User: A tryptophan stands out on one helix of the site. The target is an SGNH hydrolase-type esterase domain-containing protein from an unclassified Paenibacillus, and the binder has 65 residues.

Target: MNELPSGATDLFERAYRHLLEETREVLPDTKLVLCEPFILEVGTLADNWVGWSRKLSDYREIVRQLSGEFGTVHVPLQAAFDRAASQTDAAYWLWDGVHPTAAGHALIAGEWLAAVKLF

Starting binder: SELEELAELFAELDAEAEAAAEEDDEEFGVVSASREIGGKKLRVAQLFERTSGLWMVILVTKSSN

The predicted pose of the binder on its target:
Amino acid sequence: MNELPSGATDLFERAYRHLLEETREVLPDTKLVLCEPFILEVGTLADNWVGWSRKLSDYREIVRQLSGEFGTVHVPLQAAFDRAASQTDAAYWLWDGVHPTAAGHALIAGEWLAAVKLF
Amino acid sequence: SELEELAELFAELDAEAEAAAEEDDEEFGVVSASREIGGKKLRVAQLFERTSGLWMVILVTKSSN
Repeated sequence: MNELPSGATDLFERAYRHLLEETREVLPDTKLVLCEPFILEVGTLADNWVGWSRKLSDYREIVRQLSGEFGTVHVPLQAAFDRAASQTDAAYWLWDGVHPTAAGHALIAGEWLAAVKLF
Repeated sequence: SELEELAELFAELDAEAEAAAEEDDEEFGVVSASREIGGKKLRVAQLFERTSGLWMVILVTKSSN
């Protein structure tokens, strides 16, 4: 069940930062590639789309800031899913608005490869 | 193809995250895997949020050269 928690932004930033710090510690020479989280208006997410949109906007800003701080490649997945959903039913890409279908995973992989090849 | 291999890896991590979210009370969890794709060793980690079901893919490439 996909639910919209309150007060999660600070916890998200710390969890994401911790993951990046651990990764850099274990793999100090690695090229980091950060993918932003994404949603589409499917099913129950439509019931509080303003809330979900706000949450993801806050999370995307945090990822953008961390990408700048850690000097990473950034993959703008939300825009990719928005473009894909403008051409085809959103559920084709994210079956419940958050979890990718097979087509959704292929989209993520394609965007990742495009972003990495540019850098 | 590299795209197909990456997509399969992401799908595997999504399944692992779903299982982990059902077993743990931690709001955020991490699942990770390493694969060689296109001659490069990749480590991929996925941060997931239990309550929302959001999957936040974090892709880490290993610097092999």

Expert: All structures and binding effects here are computed, not measured.

User: What happens with arginine in place of Trp55, valine in place of Leu59 and alanine in place of Thr61, all in the binder's third strand?

Expert: Predicted affinity rises, and all three substitutions carry forward. Position 55 gives up packing on target Pro100, while the smaller Val59 and Ala61 keep backbone hydrogen bonds to target Val33 and Lys31. This strand pairing apparently tolerates small side chains, though lost contacts do not explain the gain.

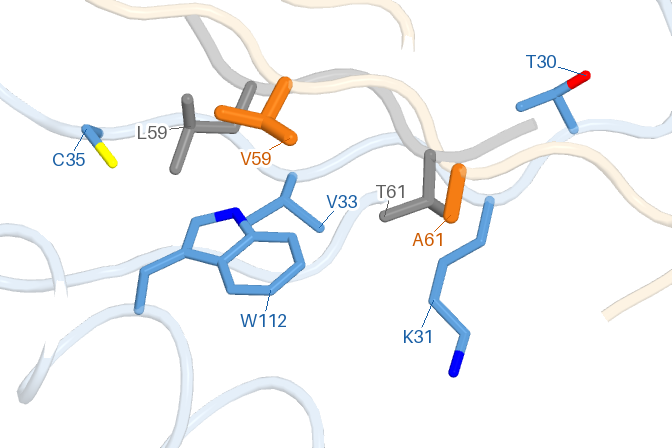
Valine in place of Leu59 and alanine in place of Thr61 near target Val33, Lys31 and Trp112, with old side chains gray, new ones orange and target residues blue. These views use one predicted model apiece and draw its polar contacts as dashes; some don't hold up in repeat predictions, and the text doesn't count them.

User: And serine in place of loop residue Thr51, with phenylalanine in place of third-strand Met56?

Expert: The pair underperforms in silico. Phe56 adds target Tyr59 to methionine's partners, Phe12, Tyr16 and Pro37. Ser51 keeps a backbone bond to target Glu3 but stops packing on it and Pro5, perhaps for want of threonine's methyl group.

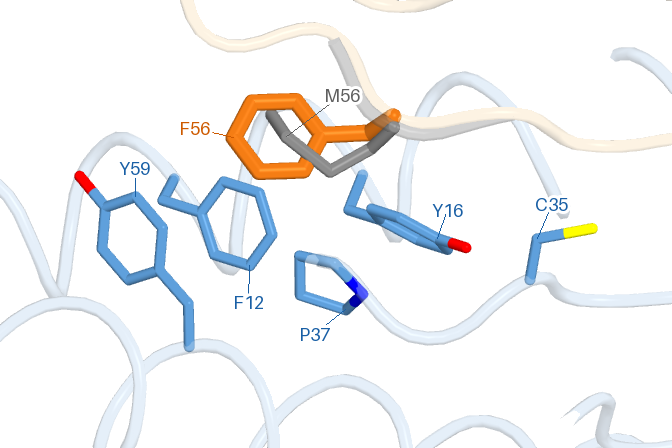
Phenylalanine in place of Met56 among target Phe12, Tyr16, Pro37 and Tyr59.

User: What about phenylalanine in place of Met56, with alanine in place of Val60 on the same strand?

Expert: This outperforms the best design so far in silico, and both substitutions stay. Phe56 again reaches target Tyr59, plausibly suiting the aromatic pocket. Ala60 keeps target Thr30 but loses Thr23 and Leu32. Since both rounds include Phe56, the difference points to a cost from Ser51, a benefit from Ala60, or both.

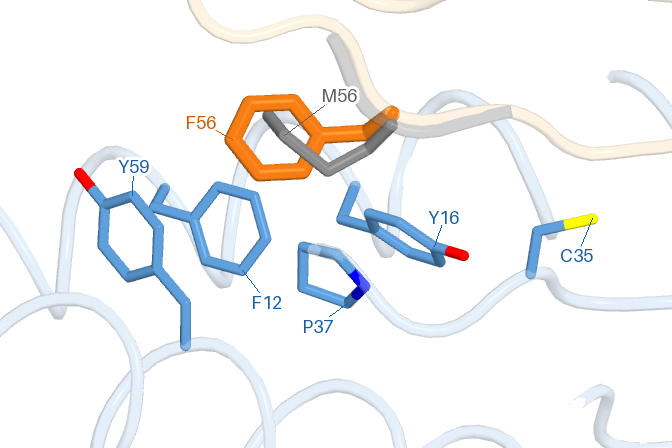
Phenylalanine in place of Met56 beside target Phe12, Tyr16 and Tyr59.

User: Next, methionine in place of Ala7 and tyrosine in place of Glu18 in the helix, plus proline in place of third-strand Ile58?

Expert: Predicted affinity falls steeply. Met7 shifts from target His105 to Ala106, and Tyr18 finds no lasting partner. Pro58 abandons isoleucine's hydrophobic cluster of target Tyr16, Leu19, Leu20 and Leu34. Proline also suits strands poorly, making it the likeliest cause.

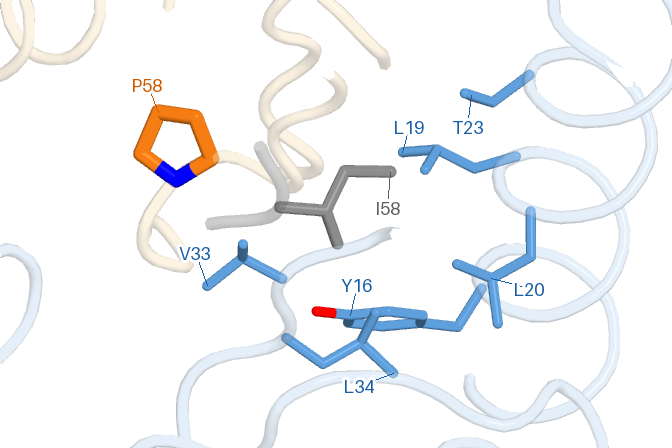
Proline in place of Ile58 near target Tyr16, Leu19, Leu20 and Leu34.

User: Asparagine in place of Glu18, and histidine in place of Gly53 at the third strand's start?

Expert: The variant underperforms in silico. Asn18 hydrogen-bonds to target His99, which glutamate only grazed. His53 rests against His99 but loses glycine's backbone bond to it, and binder Asp14 loses its bond to target His105. Those losses may outweigh the gain.

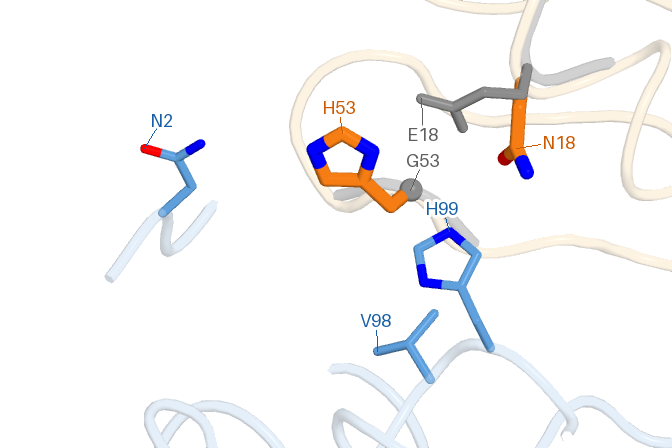
Histidine in place of Gly53 and asparagine in place of Glu18 around target His99.

User: How about glutamate in place of helical Ala11, arginine in place of second-strand Lys40 and asparagine in place of Phe56?

Expert: Predicted affinity falls. Glu11 still touches target His105, and Arg40 sits closer against target Val116. Asn56 loses target Tyr59 and puts a polar amide in a hydrophobic pocket, probably an unfavorable exchange.

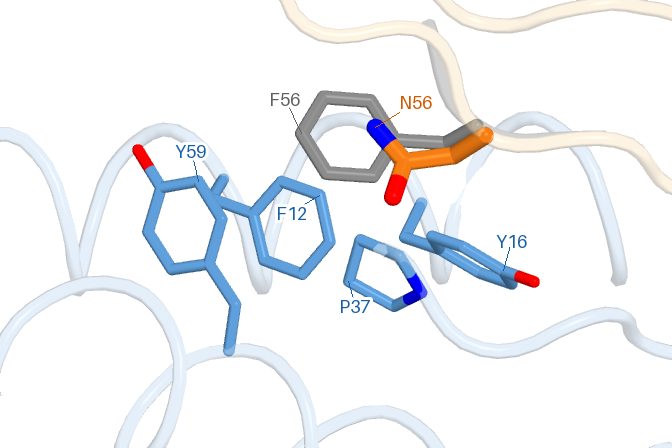
Asparagine in place of Phe56 among target Phe12, Tyr16, Pro37 and Tyr59.

User: Alanine in place of second-strand Leu42, and alanine in place of Gly53?

Expert: They underperform badly in silico. Ala42 is too short to cover target Trp112 as leucine did, and Ala53 loses the backbone bond to target His99. Both replacements for glycine break that bond, suggesting little room for a side chain.

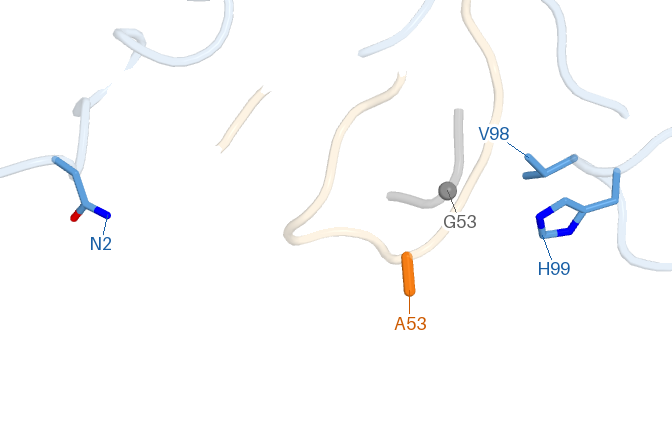
Alanine in place of Gly53 near target Val98 and His99.

User: Isoleucine in place of Phe10 in the helix, and isoleucine in place of Phe28 in the first strand?

Expert: There is a large fall in predicted affinity. Ile10 keeps target Ile108 and Ala109 and adds His105, while Ile28 keeps target Leu11 and Ala15 but loses Phe12. Branched side chains may fill these surfaces less well than flat rings.

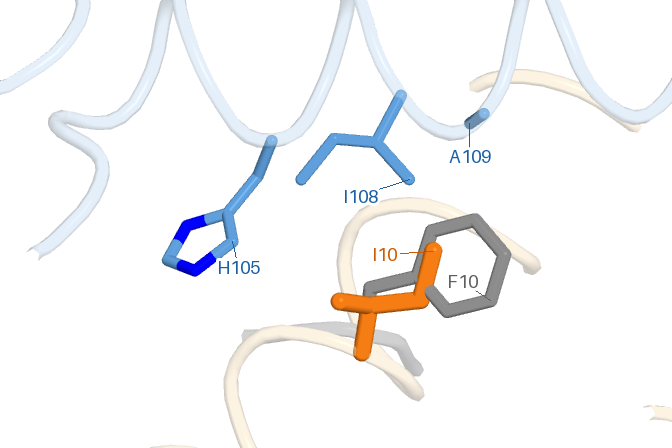
Isoleucine in place of Phe10 beside target His105, Ile108 and Ala109.

User: Histidine in place of helical Asp14, with valine in place of Leu54 and leucine in place of Ala60 in the third strand?

Expert: Predicted affinity falls sharply. His14 touches target Pro100 and His105 but lacks aspartate's hydrogen bond to the latter. The shorter Val54 keeps target Leu56 while losing Tyr59 and Val98. Leu60 regains target Thr23 and Leu32, evidently without compensating.

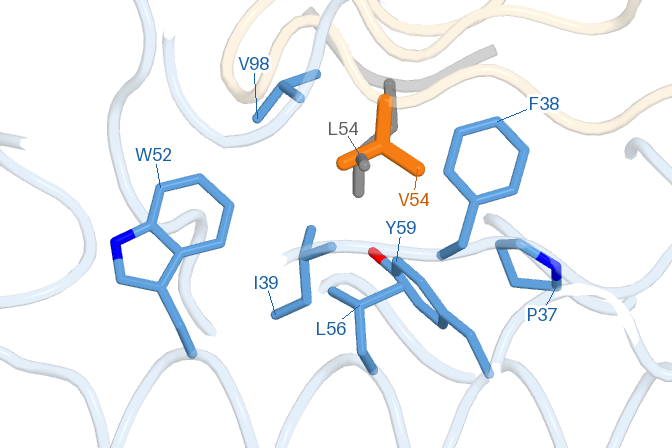
Valine in place of Leu54 near target Leu56, Tyr59 and Val98.

User: Arginine in place of second-strand Ala45, valine in place of loop residue Ser52 and leucine in place of Phe56?

Expert: This set underperforms by a wide margin in silico. Arg45 keeps target Leu19 and adds a salt bridge to Glu22 and a hydrogen bond to Thr23. However, Val52 loses target Pro5, and Leu56 of the binder loses target Tyr16 and Tyr59. The new polar links seem not to repay the lost packing.

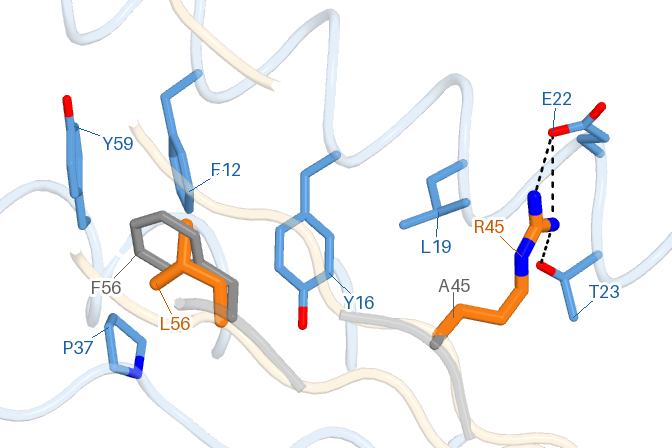
Leucine in place of Phe56 and arginine in place of Ala45, with target Tyr16, Glu22, Thr23 and Tyr59.

User: Tyrosine in place of Leu3 and phenylalanine in place of Leu6 in the helix, plus methionine in place of Phe28?

Expert: Predicted affinity falls. Tyr3 hydrogen-bonds to the backbone of target Ala106 and spreads onto Ala109, Gly110 and Leu113. Phe6 and Met28 keep their predecessors' partners, so these contacts leave the decline unexplained.

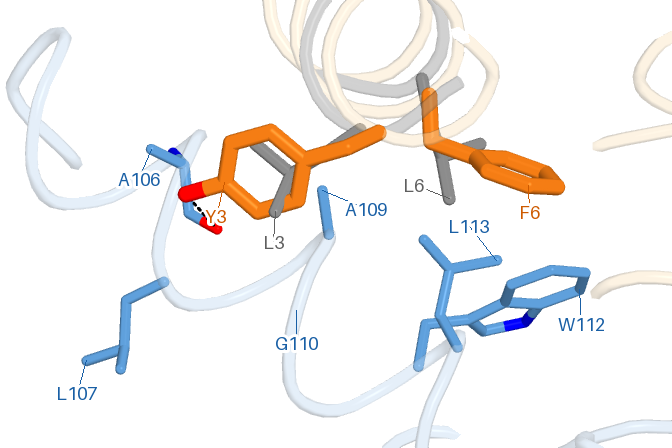
Tyrosine in place of Leu3 and phenylalanine in place of Leu6 along target Ala106, Ala109, Trp112 and Leu113.

User: Tyrosine in place of Phe28, isoleucine in place of Phe56 and leucine in place of Val59?

Expert: In silico, the trio underperforms. Tyr28 and Leu59 retain the existing contacts, but Ile56 misses target Tyr59. Only phenylalanine reaches that ring among the residues tried there, which may explain the result.

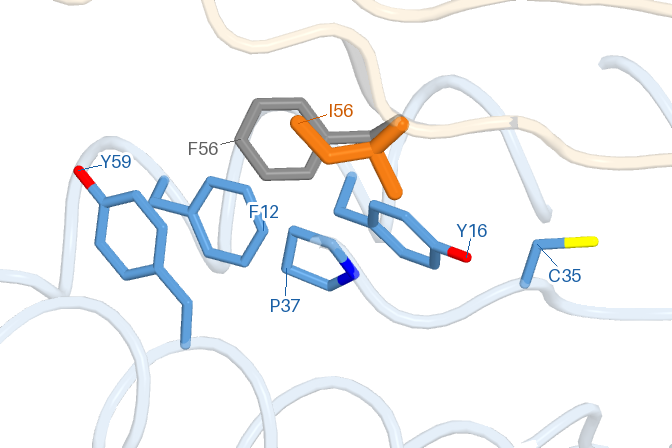
Isoleucine in place of Phe56 among target Phe12, Tyr16, Pro37 and Tyr59.

User: Proline in place of Leu47 and arginine in place of Glu49 in the second strand, with proline in place of Val57 in the third?

Expert: Predicted affinity falls a long way. Pro47 trades target Phe12 and Ala15 for Leu19. Arg49 loses glutamate's hydrogen bond to target Tyr59 and brings positive charge near target Lys55. Pro57, lacking an amide hydrogen, loses the backbone pairing with target Cys35. Any could contribute.

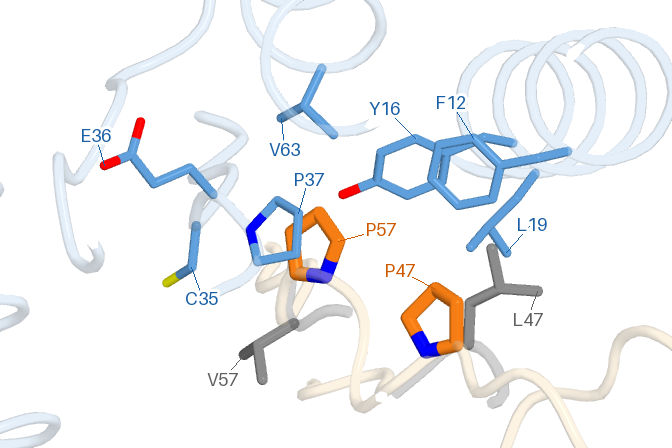
Proline in place of Val57 and proline in place of Leu47 near target Cys35, Phe12 and Tyr16.

User: Threonine in place of Asp14, and leucine in place of Ser52?

Expert: The design underperforms heavily in silico. Thr14 preserves the bond to target His105, though without aspartate's charge. Leu52 keeps target Trp52 but loses Pro5, and binder Glu49 loses target Pro5 and Tyr59. As with valine, a bulkier residue may unsettle this loop.

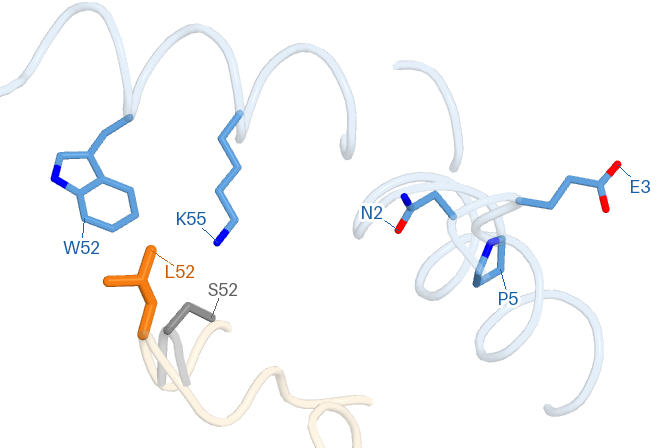
Leucine in place of Ser52 near target Pro5 and Trp52.

User: Phenylalanine in place of Leu6, tryptophan in place of Leu47 and serine in place of Ala60?

Expert: Predicted affinity falls markedly. Phe6 keeps the same partners, and Ser60 only brushes target Thr30. Trp47 swaps target Tyr16 for Leu11, while binder Phe28 loses target Phe12, suggesting that the large ring crowds its neighbor.

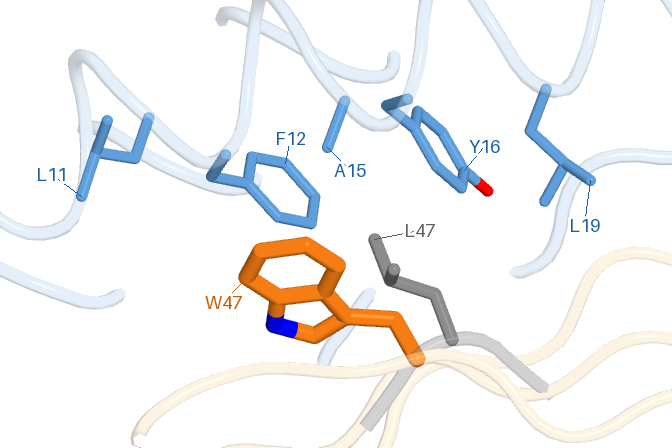
Tryptophan in place of Leu47 against target Leu11, Phe12 and Ala15.

User: Serine in place of Phe28, glutamate in place of second-strand Arg43 and aspartate in place of Glu49?

Expert: These underperform severely in silico. Glu43 still touches target Leu27, but Ser28 leaves target Leu11, Phe12 and Ala15, and Asp49 leaves target Pro5 and Tyr59. Both are probably too short.

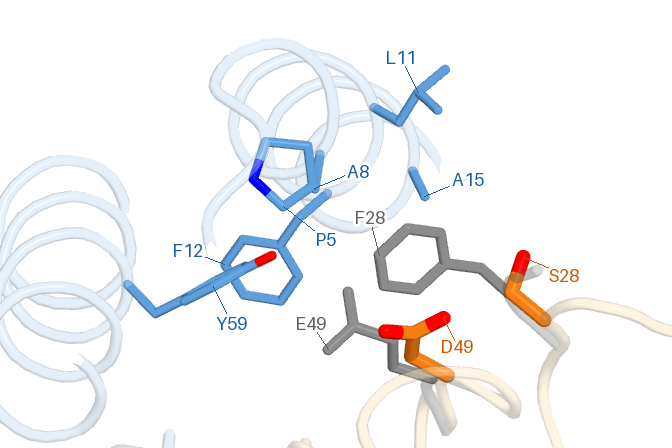
Serine in place of Phe28 and aspartate in place of Glu49 near target Pro5, Phe12 and Tyr59.

User: Which design is best overall?

Expert: The third round's, with Arg55, Phe56, Val59, Ala60 and Ala61. It far outperforms the start in silico, and its interface is confidently predicted.

Final binder: SELEELAELFAELDAEAEAAAEEDDEEFGVVSASREIGGKKLRVAQLFERTSGLRFVIVAAKSSN

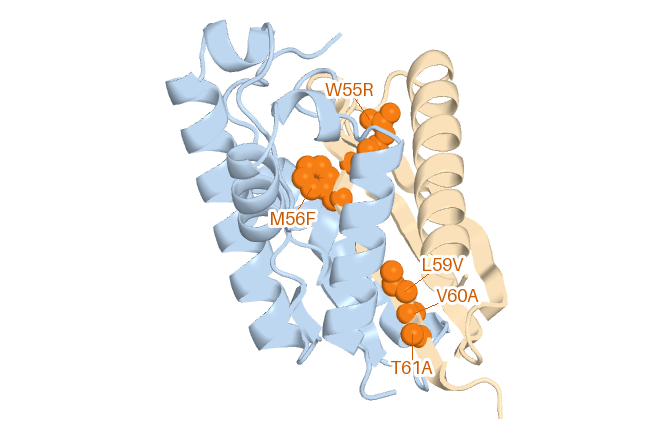
The final complex, with the target pale blue, the binder pale orange and changed side chains as orange spheres.

User: What does this target want from a binder?

Expert: Substitutions came in groups, so individual preferences are inferences. The predictions favor a strand pairing through binder positions 57, 59 and 61 with target Cys35, Val33 and Lys31, with small side chains at 59 to 61. Hydrophobic packing surrounds it: binder Phe28, Leu47, Leu54, Phe56 and Ile58 cover the surface around target Phe12, Tyr16 and Tyr59, while binder Leu6, Phe10 and Leu42 meet the helix bearing target Trp112.

They also favor binder Asp14, Glu49 and Gly53 for hydrogen bonds to target His105, Tyr59 and His99, and Thr51 and Ser52 in the loop. They disfavor strand prolines, bulk at 47, 52 or 53, positive charge at 49, and shorter or polar replacements for the hydrophobic anchors.